Client: The target is the flagellar protein FliJ from Pyrinomonas: MKRFRFSLQSVHNLRLTLRECAERELAEKECAVAEAIERLADIQRKQSEATRAYTELMRTGEPKAHEIAICAAYIARLEQQEREARARLAQLERERDLARQKVIEAAQAAETTEKLRERQYAQHRSEVLRLEQQLLDEIATLSVARQLTR

The starting minibinder is: MNVLEQLKALIEEAEAENALPPIAMGFLKAFYEEAGKSADDPNDQRQIREVMGTVRAELERRAREAS

Backbone model:
Amino acid sequence: MKRFRFSLQSVHNLRLTLRECAERELAEKECAVAEAIERLADIQRKQSEATRAYTELMRTGEPKAHEIAICAAYIARLEQQEREARARLAQLERERDLARQKVIEAAQAAETTEKLRERQYAQHRSEVLRLEQQLLDEIATLSVARQLTR
Amino acid sequence: MNVLEQLKALIEEAEAENALPPIAMGFLKAFYEEAGKSADDPNDQRQIREVMGTVRAELERRAREAS
């Protein structure tokens, strides 16, 4: 009995490999986005802490100009870092979205060849079953013929 | 010494002399920690030098008053 051989097996294997590569890239980008979100949250926590400390400094007396300048420098640094972290997050989100689209496209390509493979296999299986029935019918006919000649 | 090492040395001097109240010292140390993450950027180096100038001016003022 002839084995099933899918005429586009090499193309299908390549598409499966490309899907796996796209999925790995997406996972990496999702990790990077999560890390960027955590970085932004950390900066925001530090901004909250700095605001509370600055309010305490102003409440407890007459802070000198250099003390205010030092606090303002740290707060300004945090604001700069927040702007940079937001820009980095936005860039990573765009990269993650592009990677997600690549996964969708690779999955669609692999699904197309998988469905063709399933169709060819069903056709092959139907033909094998048809040929087996023909053989069984021929055997039965020959058995009857032998019985009639003896 | 690079600018970040200079800032660290200045922080240690200010701490040893108790030149800044605890809240301001805390901000200075926090600034140092954040500045170390990107100290090679020229804009960051300018910010570090401005903070160092502020602290140095206070240390010099204190030295004049002690003499």
């Amino acid at each position: 009995m002839k084995r099933f051989r899918f005429s586009l097996q090499s193309v299908h294997n390549l598409r499966l490999t490309l899907r796996e590569c796209a999925e790995r890239e997406l996972a990496e980008k999702e990790c990077a986005v999560a890390e960027a979100i955590e970085r932004l949250a950390d900066i925001q926590r530090k901004q909250s802490e700095a605001t509370r400390a600055y309010t305490e400094l102003m409440r407890t007396g007459e802070p000198k100009a250099h003390e205010i300048a030092i606090c303002a420098a740290y707060i300004a640094r945090l604001e700069q870092q927040e702007r940079e972290a937001r820009a980095r997050l936005a860039q990573l989100e765009r990269e993650r979205d592009l990677a997600r689209q690549k996964v969708i496209e690779a999955a669609q390509a692999a699904e197309t060849t998988e469905k063709l493979r399933e169709r060819q296999y069903a056709q092959h299986r139907s033909e094998v079953l048809r040929l087996e029935q023909q053989l069984l019918d021929e055997i039965a006919t020959l058995s009857v013929a032998r019985q009639l000649t003896r | 010494m690079n600018v970040l090492e200079q800032l660290k040395a200045l922080i240690e001097e200010a701490e040893a002399e108790n030149a800044l109240p605890p809240i301001a010292m805390g901000f200075l140390k926090a600034f140092y920690e954040e500045a170390g993450k990107s100290a090679d950027d020229p804009n960051d180096q300018r910010q570090i030098r401005e903070v160092m100038g502020t602290v140095r001016a206070e240390l010099e003022r204190r030295a004049r008053e002690a003499s």

Consultant: The structures and binding effects we discuss are plausible, but all are predicted rather than measured.

Client: The first mutant makes I23->L and A30->D in the binder's helix 2. I23 rests against the target's A53, E56 and L57, and A30 against its Y74. Do these substitutions leave affinity intact?

Consultant: No, predicted affinity drops sharply. No reliable bound pose emerges, so contacts cannot explain the loss, and neither substitution can be singled out. The starting design remains the running best.

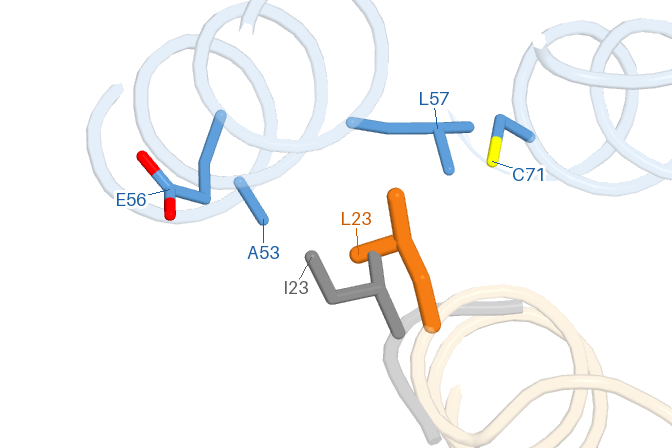
I23->L, overlaid on the earlier pose, with the old side chain gray, the new one orange, and target residues A53, E56, L57 and C71 blue. Here and below, any dashes link polar atoms that lie close in one sampled model; the text goes by what most predictions agree on, which may be fewer bonds.

Client: The binder's Q47, in helix 3, hydrogen bonds to target Q80. Does Q47->R leave binding unchanged?

Consultant: No, predicted binding goes down steeply, and the mutant cannot be placed with confidence. Arginine may be repelled by the target's nearby R77.

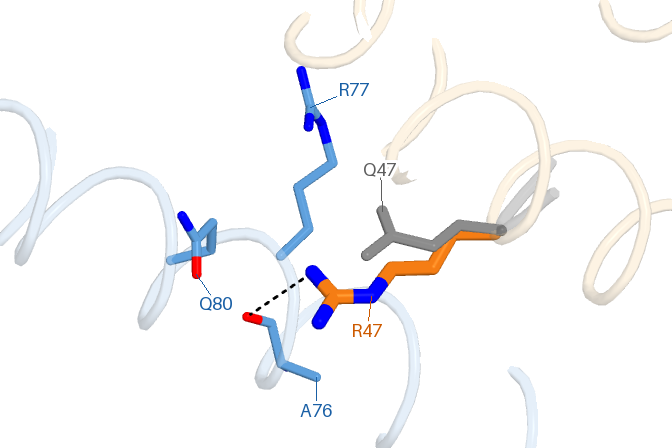
Q47->R beside target A76, R77 and Q80.

Client: F31, in binder helix 2, touches target A73, Y74 and R77. Characterise the binding outcome of F31->H.

Consultant: Improved binding is predicted, making this the running best. Histidine still touches A73 and Y74, and adds hydrogen bonds to R77 and the backbone of target I70 and Y74. Its polar ring probably suits a site offering both packing and bonding partners, although neighbouring contacts also shift.

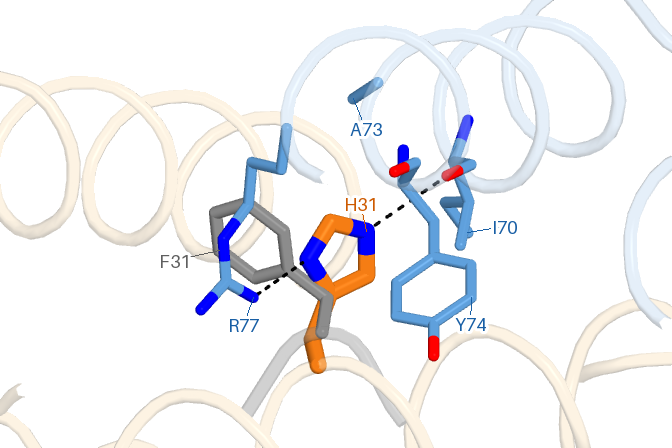
F31->H among target I70, A73, Y74 and R77.

Client: The binder's loop residue P21 touches target E67, while E34 in helix 2 forms a salt bridge with target K46 and touches Y74. Do P21->S and E34->D leave affinity intact?

Consultant: Predicted affinity actually increases, and both join the running best. Serine hydrogen bonds to E67 through its side chain and backbone, donors that proline lacks. Aspartate keeps the K46 and Y74 contacts and bonds to target Q81. Either substitution could account for the gain.

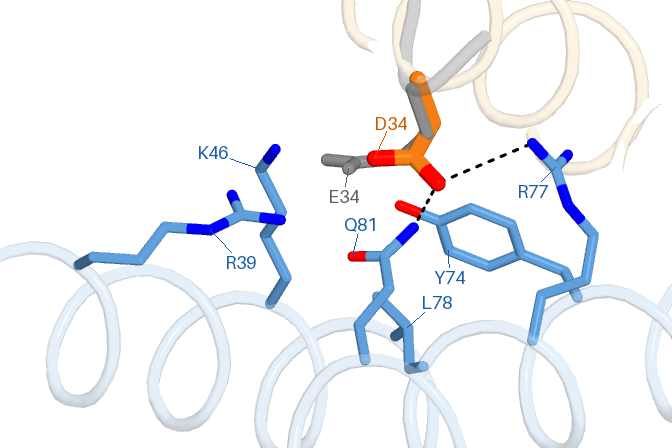
E34->D with target K46, Y74, R77 and Q81.

Client: F27, in binder helix 2, sits among target A50, A53, Y54, C71 and Y74. Does F27->Y leave binding unchanged?

Consultant: No, modelled binding falls a long way. Tyrosine hydrogen bonds to the backbone of A50 and Y54, while binder I23 loses touch with A53. This largely nonpolar pocket may have little room for an added hydroxyl.

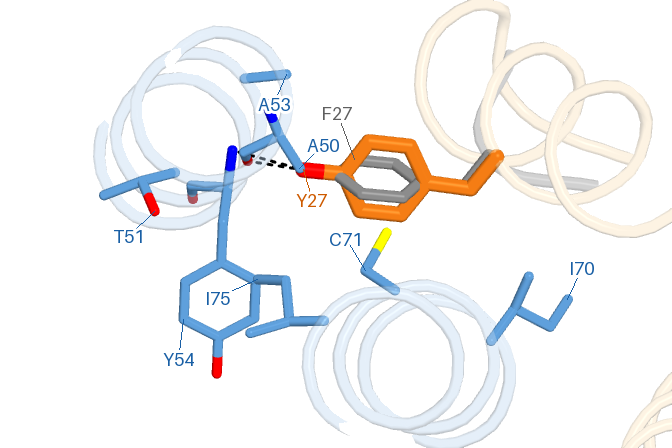
F27->Y among target A50, A53, Y54 and C71.

Client: Characterise the outcome of A30->G with Q47->M. In the running best, A30 touches target Y74 and Q47 lies against target R77.

Consultant: Essentially unchanged binding is predicted, so neither is kept. Glycine only grazes Y74, while methionine lies along target A76 and R77. Both may be harmless, or their effects may cancel.

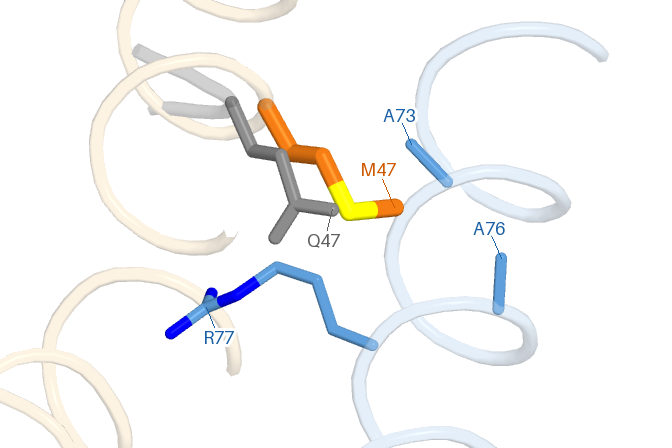
Q47->M near target A73, A76 and R77.

Client: Does F27->S, removing the binder's ring from the pocket between target A50 and Y74, leave affinity intact?

Consultant: Yes, predicted affinity is about the same, though the running best keeps F27. Serine touches only target C71. A new salt bridge from binder K37 to target D42 might compensate, but the contacts do not clearly explain this tolerance.

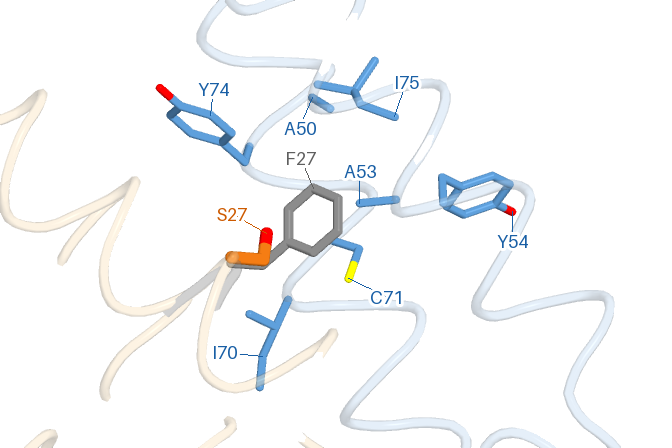
F27->S with target A50, A53, Y54, C71 and Y74.

Client: The binder's loop residue K37 lies near the target's positively charged R39 and K46. Does K37->F leave binding unchanged?

Consultant: No, computed binding goes up, and F37 enters the running best. The ring settles against target R77, and binder L28 regains a contact with target I70. Relief of charge repulsion and the new packing probably outweigh the loss of binder H31's bonds to R77 and D34's salt bridge.

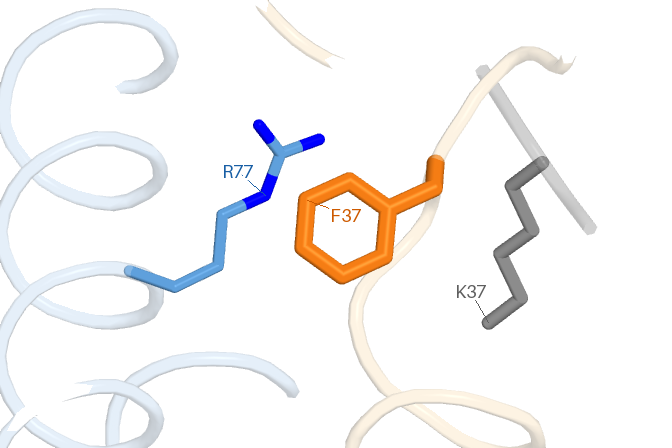
K37->F beside target R77, with the old binder overlaid on the new pose.

Client: With F37 in place, binder F27 touches target A50, A53, Y54, C71, Y74 and I75. Characterise the outcome of F27->S now.

Consultant: Impaired binding is predicted. Serine again reaches only C71, but now binder H31 loses its bonds to the target backbone and L28 leaves target I70. The cost of emptying the pocket seems to depend on the surrounding sequence, which no longer offers K37 for a compensating salt bridge.

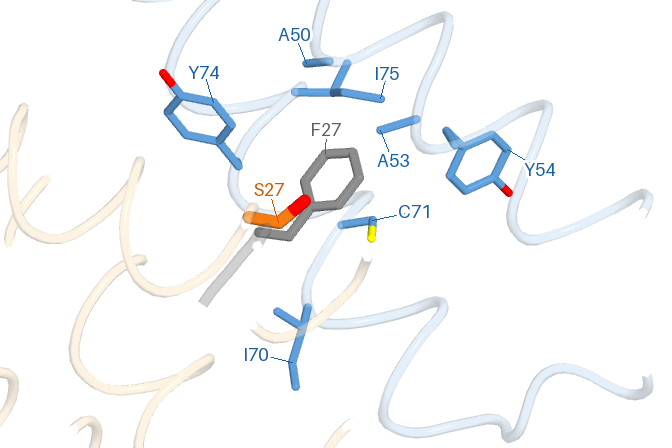
F27->S among target A50, Y54, C71, Y74 and I75.

Client: Does F27->Y, in that same pocket of the target, leave the affinity of this running best intact?

Consultant: No, predicted affinity again drops heavily. Tyrosine bonds to the backbone of target A50 but lacks the contacts with Y54 and I75, and binder L20, S21 and I23 each lose an interaction. The longer side chain may push that end of the binder out of place.

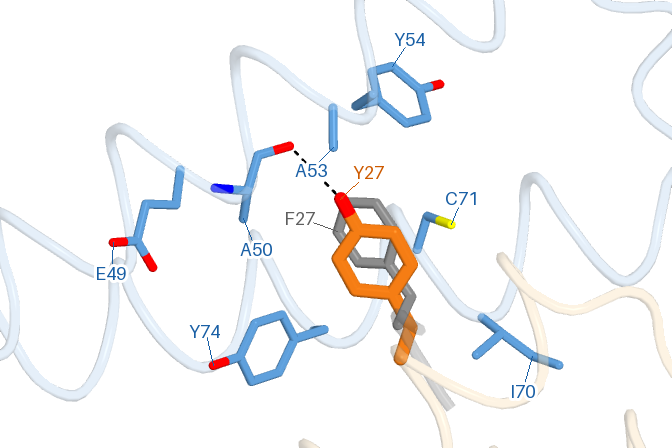
F27->Y with target A50, A53, Y54, C71 and Y74.

Client: The binder's loop residue A35 touches target Y74, and its backbone bonds to target R77 and Q81. Does A35->G leave binding unchanged?

Consultant: Yes, it is predicted to be roughly unchanged, and A35 stays. Glycine loses the Y74 contact but preserves both backbone bonds, suggesting that the methyl group contributes little.

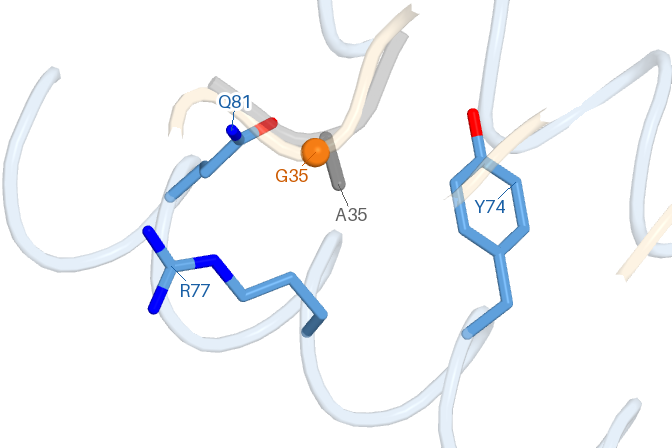
A35->G beside target Y74, R77 and Q81.

Client: L20, in a binder loop, leans on target I70. Characterise the outcome of L20->E.

Consultant: Severely impaired binding is expected. Glutamate hydrogen bonds to target H66, but gives up I70 and sits near target E67. Lost hydrophobic contact and repulsion between negative charges are the likely causes.

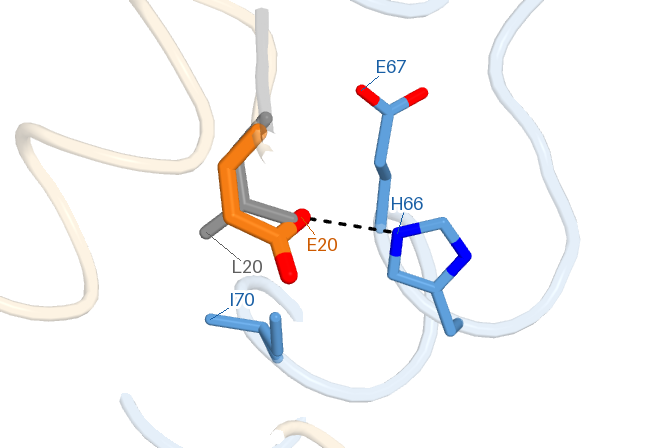
L20->E near target H66, E67 and I70.

Client: Binder H31 bonds to the backbone of target I70 and Y74 and touches A73 and Y74, while Q47 now bonds to target R77 and Q80. Do H31->L and Q47->F leave affinity intact?

Consultant: No, modelled affinity drops. Leucine contacts A73 and Y74, and phenylalanine contacts A73 and R77, but neither side chain can hydrogen bond. Losing those bonds probably matters, though the share of each substitution is unknown.

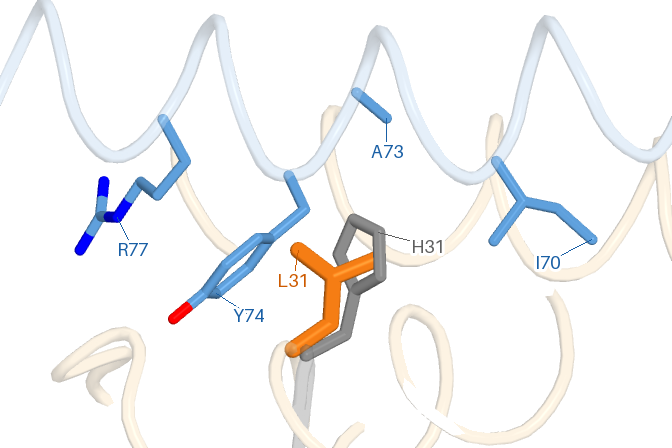
H31->L among target I70, A73, Y74 and R77.

Client: Binder A30 touches target Y74, and D34 meets target K46 through packing and a backbone hydrogen bond. Do A30->E and D34->V leave binding unchanged?

Consultant: No, predicted binding goes down greatly. Glutamate touches and bonds to Y74, while valine leaves K46 for Y74 and R77. Crowding a charge against Y74 or losing K46 could each be responsible.

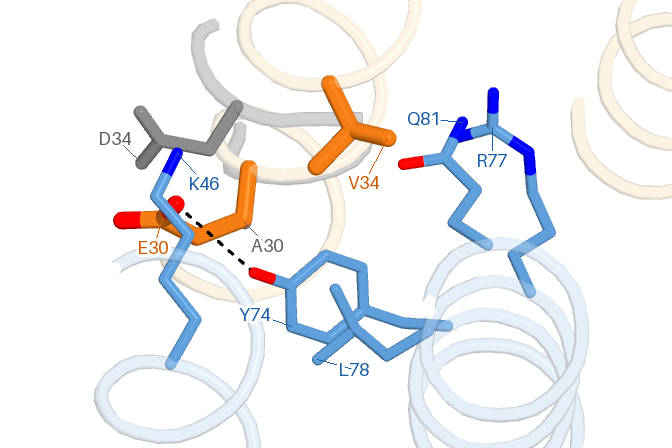
D34->V and A30->E with target K46, Y74 and R77.

Client: L28, in binder helix 2, contacts target I70. Characterise the outcome of L28->F.

Consultant: The prediction is impaired binding. The larger ring hardly reaches I70, and binder A35 loses its backbone bonds to target R77 and Q81. Phenylalanine may fit this spot poorly and shift the helix.

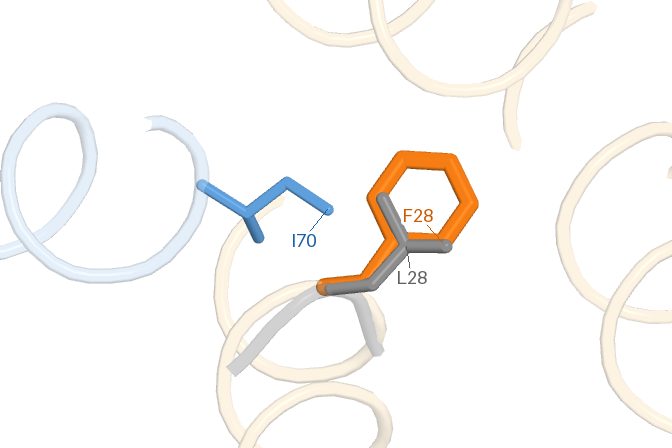
L28->F beside target I70.

Client: Binder F27 fills the pocket around target A50, Y54 and C71, and H31 bonds to the backbone of target I70 and Y74. Do F27->S and H31->F together leave affinity intact?

Consultant: Yes, predicted affinity is about the same, and the running best stands. Serine touches only C71, while phenylalanine lies against target A73, Y74 and R77. Since F27->S alone weakens this design's predicted binding, F31 appears to compensate, perhaps because its packing depends less on exact positioning than histidine's bonds do.

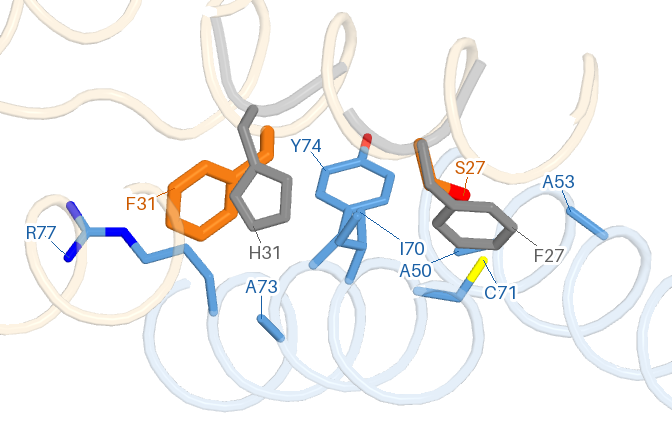
F27->S and H31->F with target C71, A73, Y74 and R77.

Client: Which design is best overall?

Consultant: The one carrying P21->S, F31->H, E34->D and K37->F. It has a confidently modelled interface and is predicted to bind far better than the start: MNVLEQLKALIEEAEAENALSPIAMGFLKAHYEDAGFSADDPNDQRQIREVMGTVRAELERRAREAS

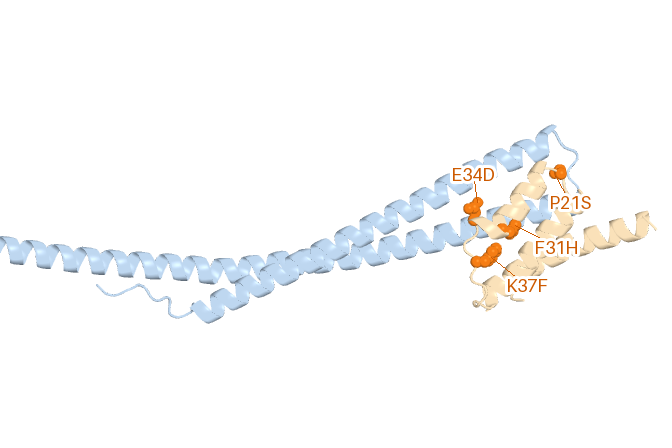
The whole final complex, with the target pale blue, the binder pale orange, and side chains that differ from the start as orange spheres.

Client: What does this target want from a binder?

Consultant: The predictions favor a nonpolar core: binder L20 and L28 against target I70, I23 against target A53 and L57, and F27 in the pocket lined by target A50, Y54, C71 and Y74. Serine can replace F27 in some sequences, but brings no gain.

Around that core, they favor histidine at binder position 31, bonding to the target backbone, and phenylalanine over lysine at 37, against target R77. Binder S21 and D34, facing target E67 and K46, are favored as a pair. Position 35 seems to work through its backbone, and Q47 offers neutral hydrogen bonding to target R77 and Q80.

They disfavor like charges close together, as with binder E20 or, probably, R47, and larger side chains in the core, as with Y27 or F28. Acidic residues at binder position 30 also look risky, although they appear only alongside other substitutions.